The target was the bacterial cysteine desulfuration protein SufE: MQTLEEKKTELTAKLKQIPNKDERLKFIIEQGKAMPPMADKFKIDQFLVKGCISKAWLFPQLKDGRILFHADSEAMIVKGIIAILLQVYSEATPEEVLQEDGSFLADVGVTEHLSMNRRNGLANVLKMIQAYATAFKAQS

The starting antibody Fv, numbered sequentially along each chain, was: VH: QVQLQESGPGLVKPSETLSLTCTVSGFTSSNALRHWVRQAPGKGLEWLGVILVNDVTVYNTPFTSRLTISVDTSKNQFSLKLSSVTAADTAVYYCARLELKFNWHWGQGTLVTVSS VL: EIVLTQSPDFQSVTPKEKVTITCRASQSVYSNLHWYQQKPDQSPKLLIKHASTLVSGIPSRFSGSGSGTDFTLTINSLEAEDAATYYCQQSNTLPYTFGQGTKLEIK

A model of the two together, with the target as the first chain:
């Protein structure tokens, strides 16, 4: 099982090899399309990311001491960015999640594709990820 | 050492808002999670919700439109508000803190009756 | 939502005998399943955490087993003070959910 840091390093290297903004946007959209859609029964207010203009949902499970995150969104760019986040955060321990603030997204140019309102929505996704990790850490 | 006590009105009129406060005393951890649970007379336990770090809340599905949980760290208190109550909301209400290593501290519970 | 179904709902038991209570989850909760005892007019008391870990101060006659979807609480020589209602509860995800409860009485 790869650590969060190992997954982040691999993903960062892949993203830095993308030659321009247009190809990066294409990559982000492809990640969103590859993420399985969330079943409608989980698209409820409880899992809704607060403060997002486009609806997005985030649903966690604790599996063998690691957090499995599931997500979906009505906006494909948002879904793509969440898919990139989850490649790093999902299947990580609560401790690993809590040590990662998500700043790598800006470092690899992903946030350049977001309006200011969508950047605020991304901050709320990260806030929810941190809050869930804190809740699951209490179980250890 | 750590003690929790629920307080608030024991009688609430239908359609109004049920409001309770949990006061925490003794030594506490900053990592504690603050839960509300209820139990209707003769019925089972029903988890209502939790307030997490950064004021992120998670509510049980039937309550997402009516429930608000909040914290006042300066008073070492956290609170429950349940709007638009009916007789079905009559229950004993418990506050609870979950600390590291799955260590629970429960209040003694307070009966709230919804009646005109 | 993860539904927890306990069996039986009610059981009348002779002292000194072995009691078994089951909990079935509607989907895997791995080992994130906990058992509580509640006596009349009292708050719930945690007995077993993470399927099988006995909580400090709980008598060794209590034990838990299982993983995934099927879990068992065992009382291995019933005592009169064990008359109570028993609940399973999952913490695999939020919201937490409880089973419907098993009321245990002494013959």
């Amino acid at each position: 099982m790869q650590t969060l840091e190992e997954k982040k390093t691999e993903l960062t290297a892949k993203l830095k090899q993308i030659p321009n903004k247009d190809e990066r946007l294409k990559f982000i959209i492809e990640q969103g399309k590859a993420m399985p859609p969330m079943a409608d029964k989980f698209k409820i207010d409880q899992f809704l990311v607060k403060g997002c203009i486009s609806k997005a949902w985030l649903f966690p499970q604790l599996k063998d001491g690691r957090i499995l995150f599931h997500a979906d969104s009505e906006a494909m760019i948002v879904k793509g960015i969440i898919a990139i986040l989850l490649q790093v955060y999902s299947e990580a321990t609560p401790e690993e999640v809590l040590q990662e603030d998500g700043s790598f997204l800006a470092d690899v140019g992903v946030t350049e594709h977001l309006s200011m309102n969508r950047r605020n929505g991304l901050a709320n996704v990260l806030k929810m990820i941190q809050a869930y990790a804190t809740a699951f850490k209490a179980q250890s | 050492q750590v003690q929790l006590q629920e307080s608030g009105p024991g009688l609430v009129k239908p359609s109004e808002t049920l409001s309770l406060t949990c006061t925490v005393s003794g030594f506490t951890s900053s990592n504690a999670l603050r839960h509300w649970v209820r139990q209707a007379p003769g019925k089972g336990l029903e988890w209502l919700g939790v307030i997490l770090v950064n004021d992120v809340t998670v509510y049980n599905t039937p309550f997402t439109s009516r429930l608000t949980i909040s914290v006042d760290t300066s008073k070492n208190q956290f609170s429950l508000k349940l709007s638009s109550v009916t007789a079905a909301d009559t229950a004993v209400y418990y506050c609870a803190r979950l600390e590291l290593k799955f260590n629970w501290h429960w209040g003694q519970g307070t009966l709230v009756t919804v009646s005109s | 939502e993860i539904v927890l179904t306990q069996s039986p709902d009610f059981q009348s038991v002779t002292p000194k005998e072995k009691v078994t209570i089951t909990c079935r989850a509607s989907q895997s909760v791995y080992s994130n399943l906990h058992w509580y005892q509640q006596k009349p007019d009292q708050s719930p008391k945690l007995l077993i955490k993470h399927a099988s870990t006995l909580v400090s101060g709980i008598p060794s006659r209590f034990s838990g087993s299982g993983s995934g979807t099927d879990f068992t609480l065992t009382i291995n020589s019933l005592e009169a003070e064990d008359a109570a209602t028993y609940y399973c509860q999952q913490s695999n995800t939020l919201p937490y959910t409880f089973g419907q409860g098993t009321k245990l009485e002494i013959k």

All structures and binding changes described here were computed predictions, not experimental observations.

## Candidate 1

Predicted binding, given glycine in place of both heavy Glu99 and light Tyr30, dropped. The tyrosine had rested against target Lys63, while the glutamate had only grazed target Ala138. No reliable pose emerged, leaving the cause uncertain, and the starting Fv remained the working design.

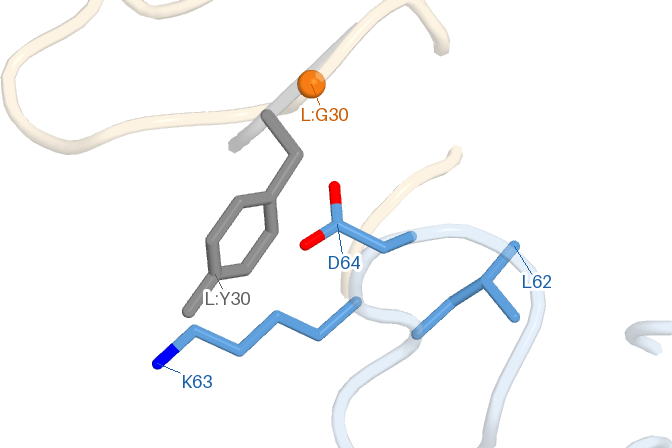
Glycine (orange) in place of light Tyr30 (gray), beside target Leu62, Lys63 and Asp64 (blue). In every panel, a dashed line is a polar contact in that particular model; only those that persist from model to model count as bonds in the text.

## Candidate 2

With isoleucine in place of heavy Val58 and valine in place of light Leu94, the binder was predicted to underperform the working design. Both original residues had met target Tyr132, the leucine more closely. The complex could not be modelled confidently, so contacts offered no explanation.

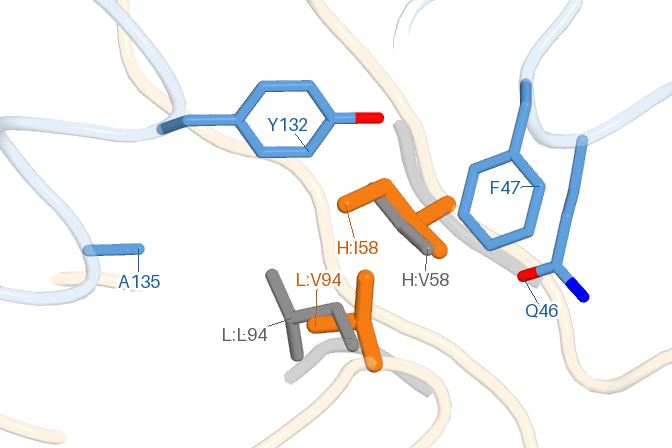
Valine at light 94 and isoleucine at heavy 58, near target Phe47 and Tyr132.

## Candidate 3

Computed affinity, with alanine in place of heavy Glu99 and isoleucine in place of light Pro95, increased greatly. Neither new side chain made much contact. Elsewhere, heavy Asn31 and Leu52 gained packing against target Thr134 and Tyr132, and hydrogen bonds were rearranged, suggesting an indirect benefit. Both edits entered the working design.

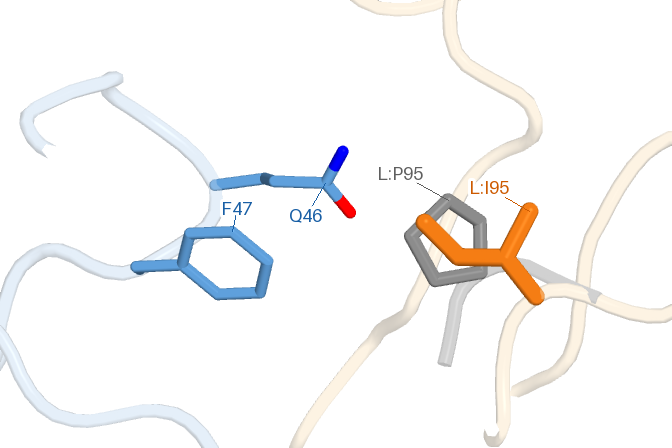
Isoleucine in place of light Pro95, near target Gln46 and Phe47.

## Candidate 4

Modelled binding, given aspartate in place of heavy Tyr59 and tryptophan in place of light His50, fell. Heavy 59 kept its backbone hydrogen bond to target Gln46. The tryptophan lay against target Leu62 and Gln139, but light 50 and 91 each lost a hydrogen bond to the latter, which bulk may not have repaid.

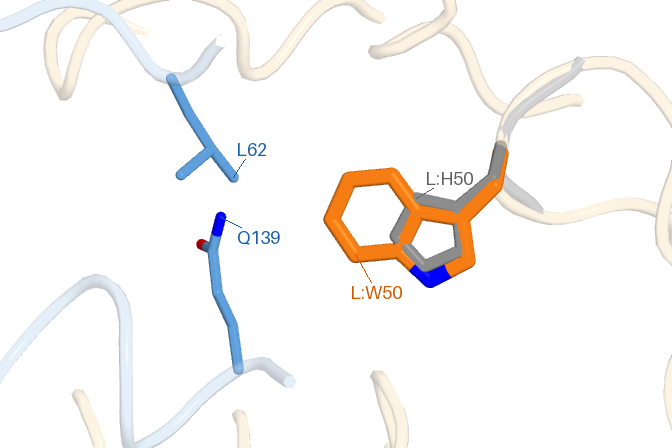
Tryptophan in place of light His50, near target Leu62 and Gln139, with the old binder overlaid on the new pose.

## Candidate 5

With glutamate in place of heavy Ala99 and lysine in place of light Tyr96, the binder was expected to match the working design. Lysine preserved a hydrogen bond to target Gln139. Tolerance of the restored glutamate hinted that light 95 had mattered more in candidate 3. Neither edit was kept.

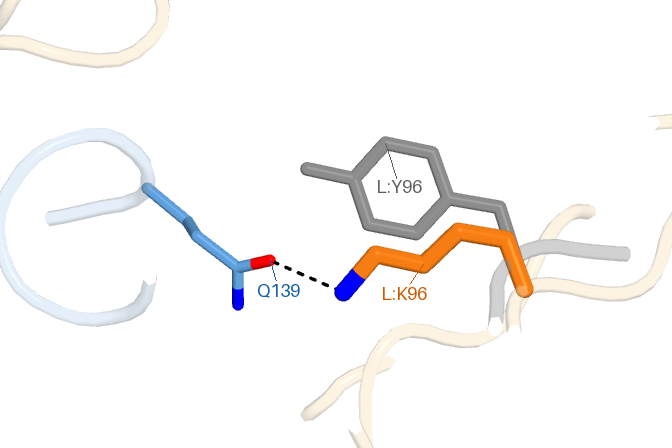
Lysine in place of light Tyr96, beside target Gln139.

## Candidate 6

Predicted affinity, with asparagine in place of light Ser91 and tryptophan in place of light Tyr96, was maintained. Tryptophan gave up the tyrosine's hydrogen bond to target Gln139, but asparagine supplied one and both packed there, which apparently sufficed. The working design stood.

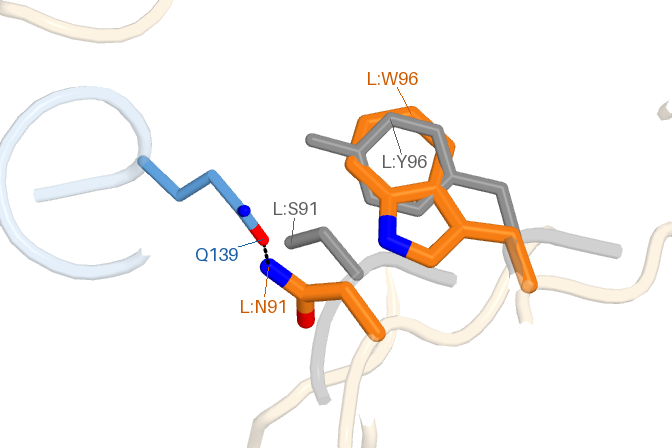
Asparagine at light 91 and tryptophan at light 96, beside target Gln139.

## Candidate 7

Computed binding, given leucine in place of heavy Val58 and serine in place of light Thr93, rose. Where valine had scarcely reached the surface, leucine settled against target Phe47 and Tyr132. Serine made no lasting contact, so the longer hydrophobic side chain seemed the likelier cause, though it was not tested alone. Both edits were carried forward.

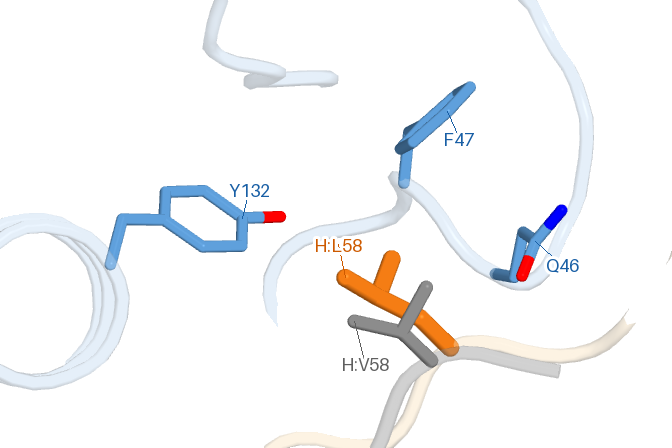
Leucine in place of heavy Val58, near target Gln46, Phe47 and Tyr132.

## Candidate 8

With glycine in place of heavy Lys101 and leucine in place of light Ile95, the binder was predicted to equal the working design, which was retained. Heavy 101 lost its backbone hydrogen bond to target Ala138 without evident cost, and leucine brushed target Gln46 and Phe47 as isoleucine had.

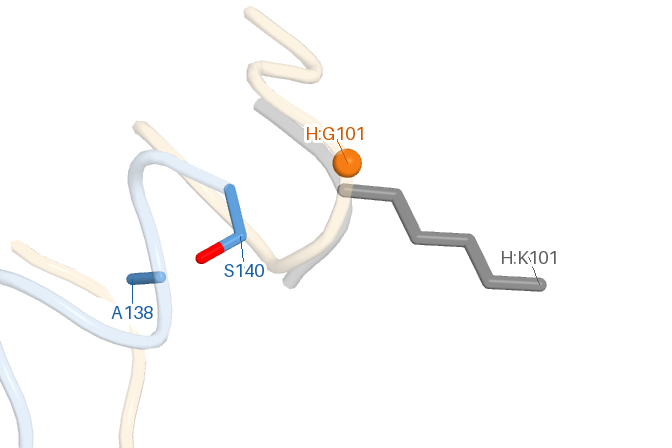
Glycine in place of heavy Lys101, near target Ala138 and Ser140.

## Candidate 9

Modelled affinity, with valine in place of heavy Ala99, threonine in place of heavy Lys101 and lysine in place of light Tyr30, held steady. Threonine kept the backbone bond to target Ala138. The new lysine exchanged packing against target Lys63 and Asp64 for a hydrogen bond to target Leu62, while light Asn92 lost its own. No edit was adopted.

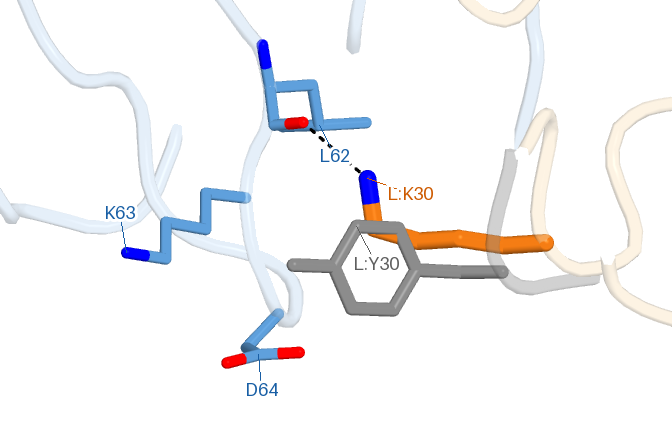
Lysine in place of light Tyr30, near target Leu62, Lys63 and Asp64.

## Candidate 10

Predicted binding, given aspartate in place of heavy Lys101, asparagine in place of light Tyr30 and lysine in place of light Ser91, dropped sharply. No trustworthy pose was found. The first two positions had tolerated other residues, so one suspect was the long, charged lysine, sitting where a small serine had hydrogen-bonded to target Gln139.

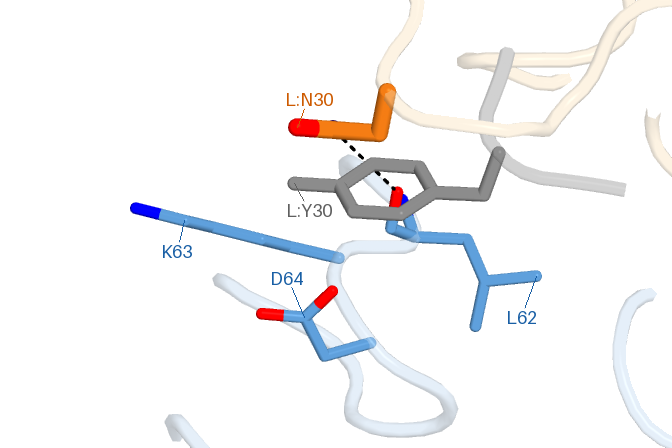
Asparagine in place of light Tyr30, near target Leu62, Lys63 and Asp64.

## Candidate 11

With threonine in place of heavy Leu100 and aspartate in place of light Ile95, the binder was expected to trail the working design. Threonine lost the leucine's packing against target Lys137 and Ala138, and aspartate found no steady partner. Either the lost packing or a charge near hydrophobic target Phe47 could have been responsible.

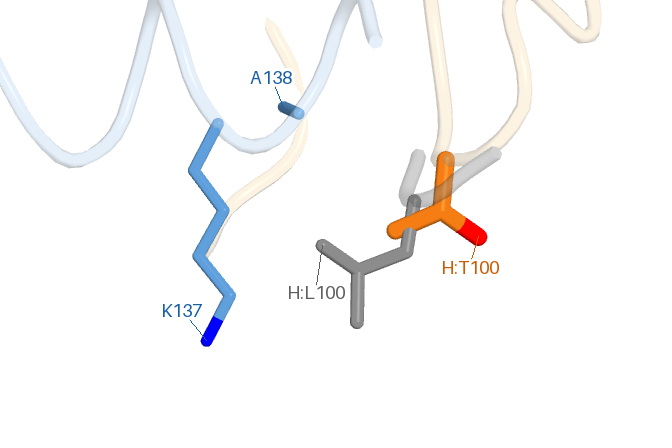
Threonine in place of heavy Leu100, near target Lys137 and Ala138.

## Candidate 12

Computed affinity, with serine in place of heavy Leu52, isoleucine in place of heavy Leu98 and aspartate in place of light Asn92, decreased greatly. Heavy Leu52 had covered target Ala131, Tyr132 and Ala135 on one helix. Serine hardly reached it, and heavy Asn31 and Val53 lost their packing there too. This probably outweighed isoleucine's closer contact with target Gln139 and aspartate's hydrogen bond to target Gln61.

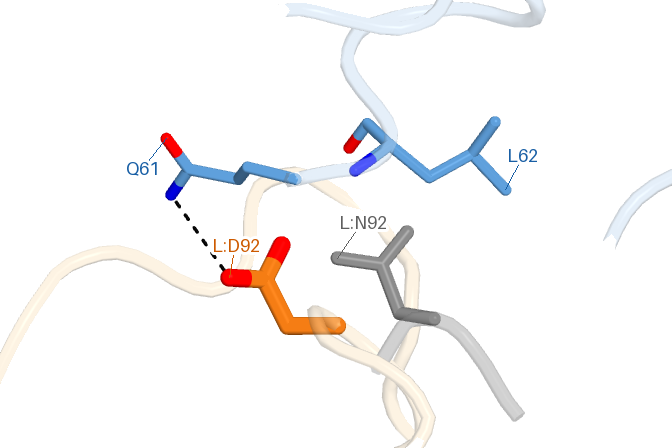
Aspartate in place of light Asn92, beside target Gln61 and Leu62.

## Candidate 13

Modelled binding, given isoleucine in place of heavy Leu33 and threonine in place of both heavy Asn54 and heavy Leu98, declined. Heavy 54 lost hydrogen bonds to target Lys127 and Gln130, heavy 33 no longer packed against target Ala138, and heavy 98 stayed marginal. The beta-branched replacements may have lacked the reach to hold the helix.

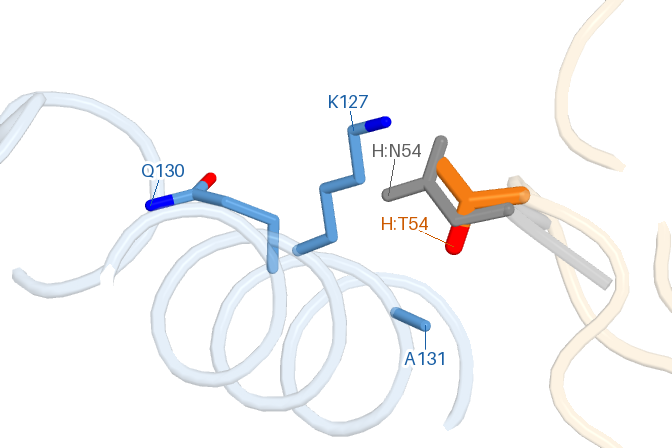
Threonine in place of heavy Asn54, near target Lys127, Gln130 and Ala131.

## Candidate 14

With tyrosine in place of heavy Leu33 and glycine in place of light Ser91, the binder was predicted to fall short of the working design. Tyrosine added contact with target Thr134, but heavy Val53 lost its own. Glycine made neither of serine's hydrogen bonds to target Gln139, a plausible contributor to the decline.

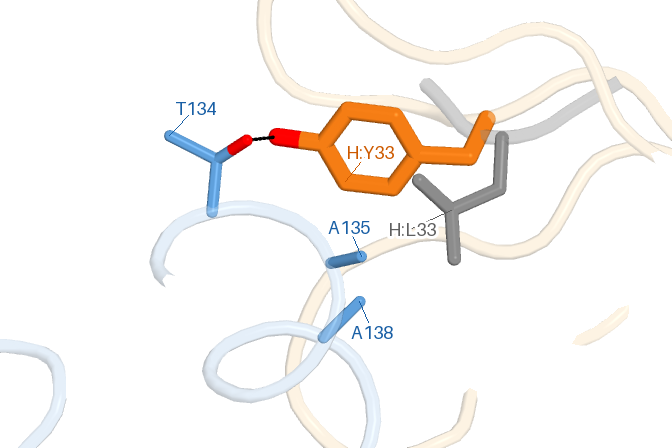
Tyrosine in place of heavy Leu33, near target Thr134, Ala135 and Ala138.

## Candidate 15

Predicted affinity, with glutamate in place of heavy Leu100 and leucine in place of both light Ile95 and light Tyr96, increased. Glutamate replaced nonpolar packing with a salt bridge to target Lys137. Both new leucines made only glancing contact, and light 96 lost its hydrogen bond to target Gln139, so charge pairing was the likeliest, though unproven, explanation. All three edits were kept.

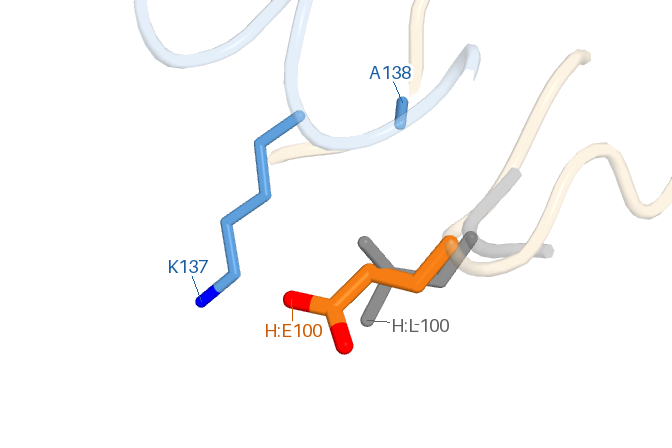
Glutamate in place of heavy Leu100, near target Lys137 and Ala138.

## Candidate 16

Computed binding, given valine in place of both light Asn92 and light Leu94, dropped. Light 92 still bonded to the backbone of target Leu62, while light 94 traded target Ala135 for Pro60. Heavy Asn54 lost its hydrogen bonds and heavy Leu58 left target Phe47, suggesting a shift across the interface.

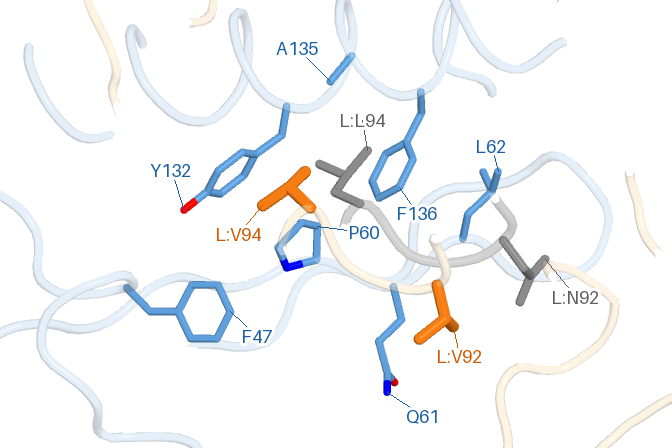
Valine at light 92 and 94, near target Pro60, Leu62, Tyr132, Ala135 and Phe136.

## The resulting design

Candidate 15 was the best overall, predicted to bind far better than the start. It carried heavy Leu58, Ala99 and Glu100 with light Ser93, Leu95 and Leu96: VH: QVQLQESGPGLVKPSETLSLTCTVSGFTSSNALRHWVRQAPGKGLEWLGVILVNDVTLYNTPFTSRLTISVDTSKNQFSLKLSSVTAADTAVYYCARLAEKFNWHWGQGTLVTVSS VL: EIVLTQSPDFQSVTPKEKVTITCRASQSVYSNLHWYQQKPDQSPKLLIKHASTLVSGIPSRFSGSGSGTDFTLTINSLEAEDAATYYCQQSNSLLLTFGQGTKLEIK

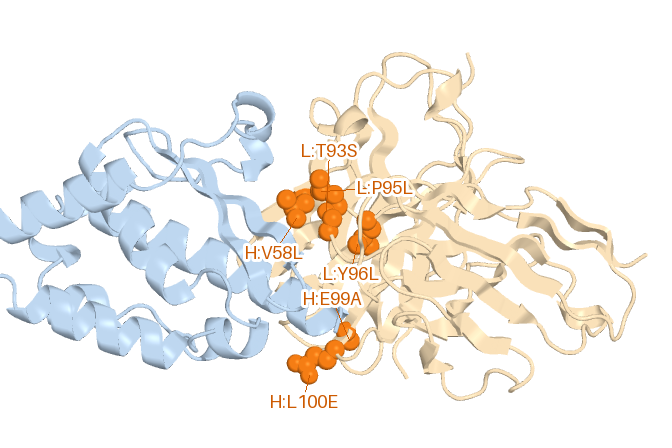
The final complex, with the target pale blue, the binder pale orange and the changed side chains as orange spheres.

The predictions favored aliphatic cover for the target helix around Ala131, Tyr132 and Ala135, supplied by leucines at heavy 33, 52 and 58 and light 94. Around this patch they favored polar partners: asparagine at heavy 54 for target Lys127 and Gln130, glutamate at heavy 100 for target Lys137, and histidine at light 50 with a small hydrogen-bonding residue at light 91 for target Gln139. Isoleucine or leucine suited light 95, while heavy 99, heavy 101 and light 96 accepted varied side chains.

Because edits always came together, the cautions remained inferences. The predictions argued against shortening heavy 52 or light 94, and against threonine at heavy 54, lysine or glycine at light 91, and proline or aspartate at light 95.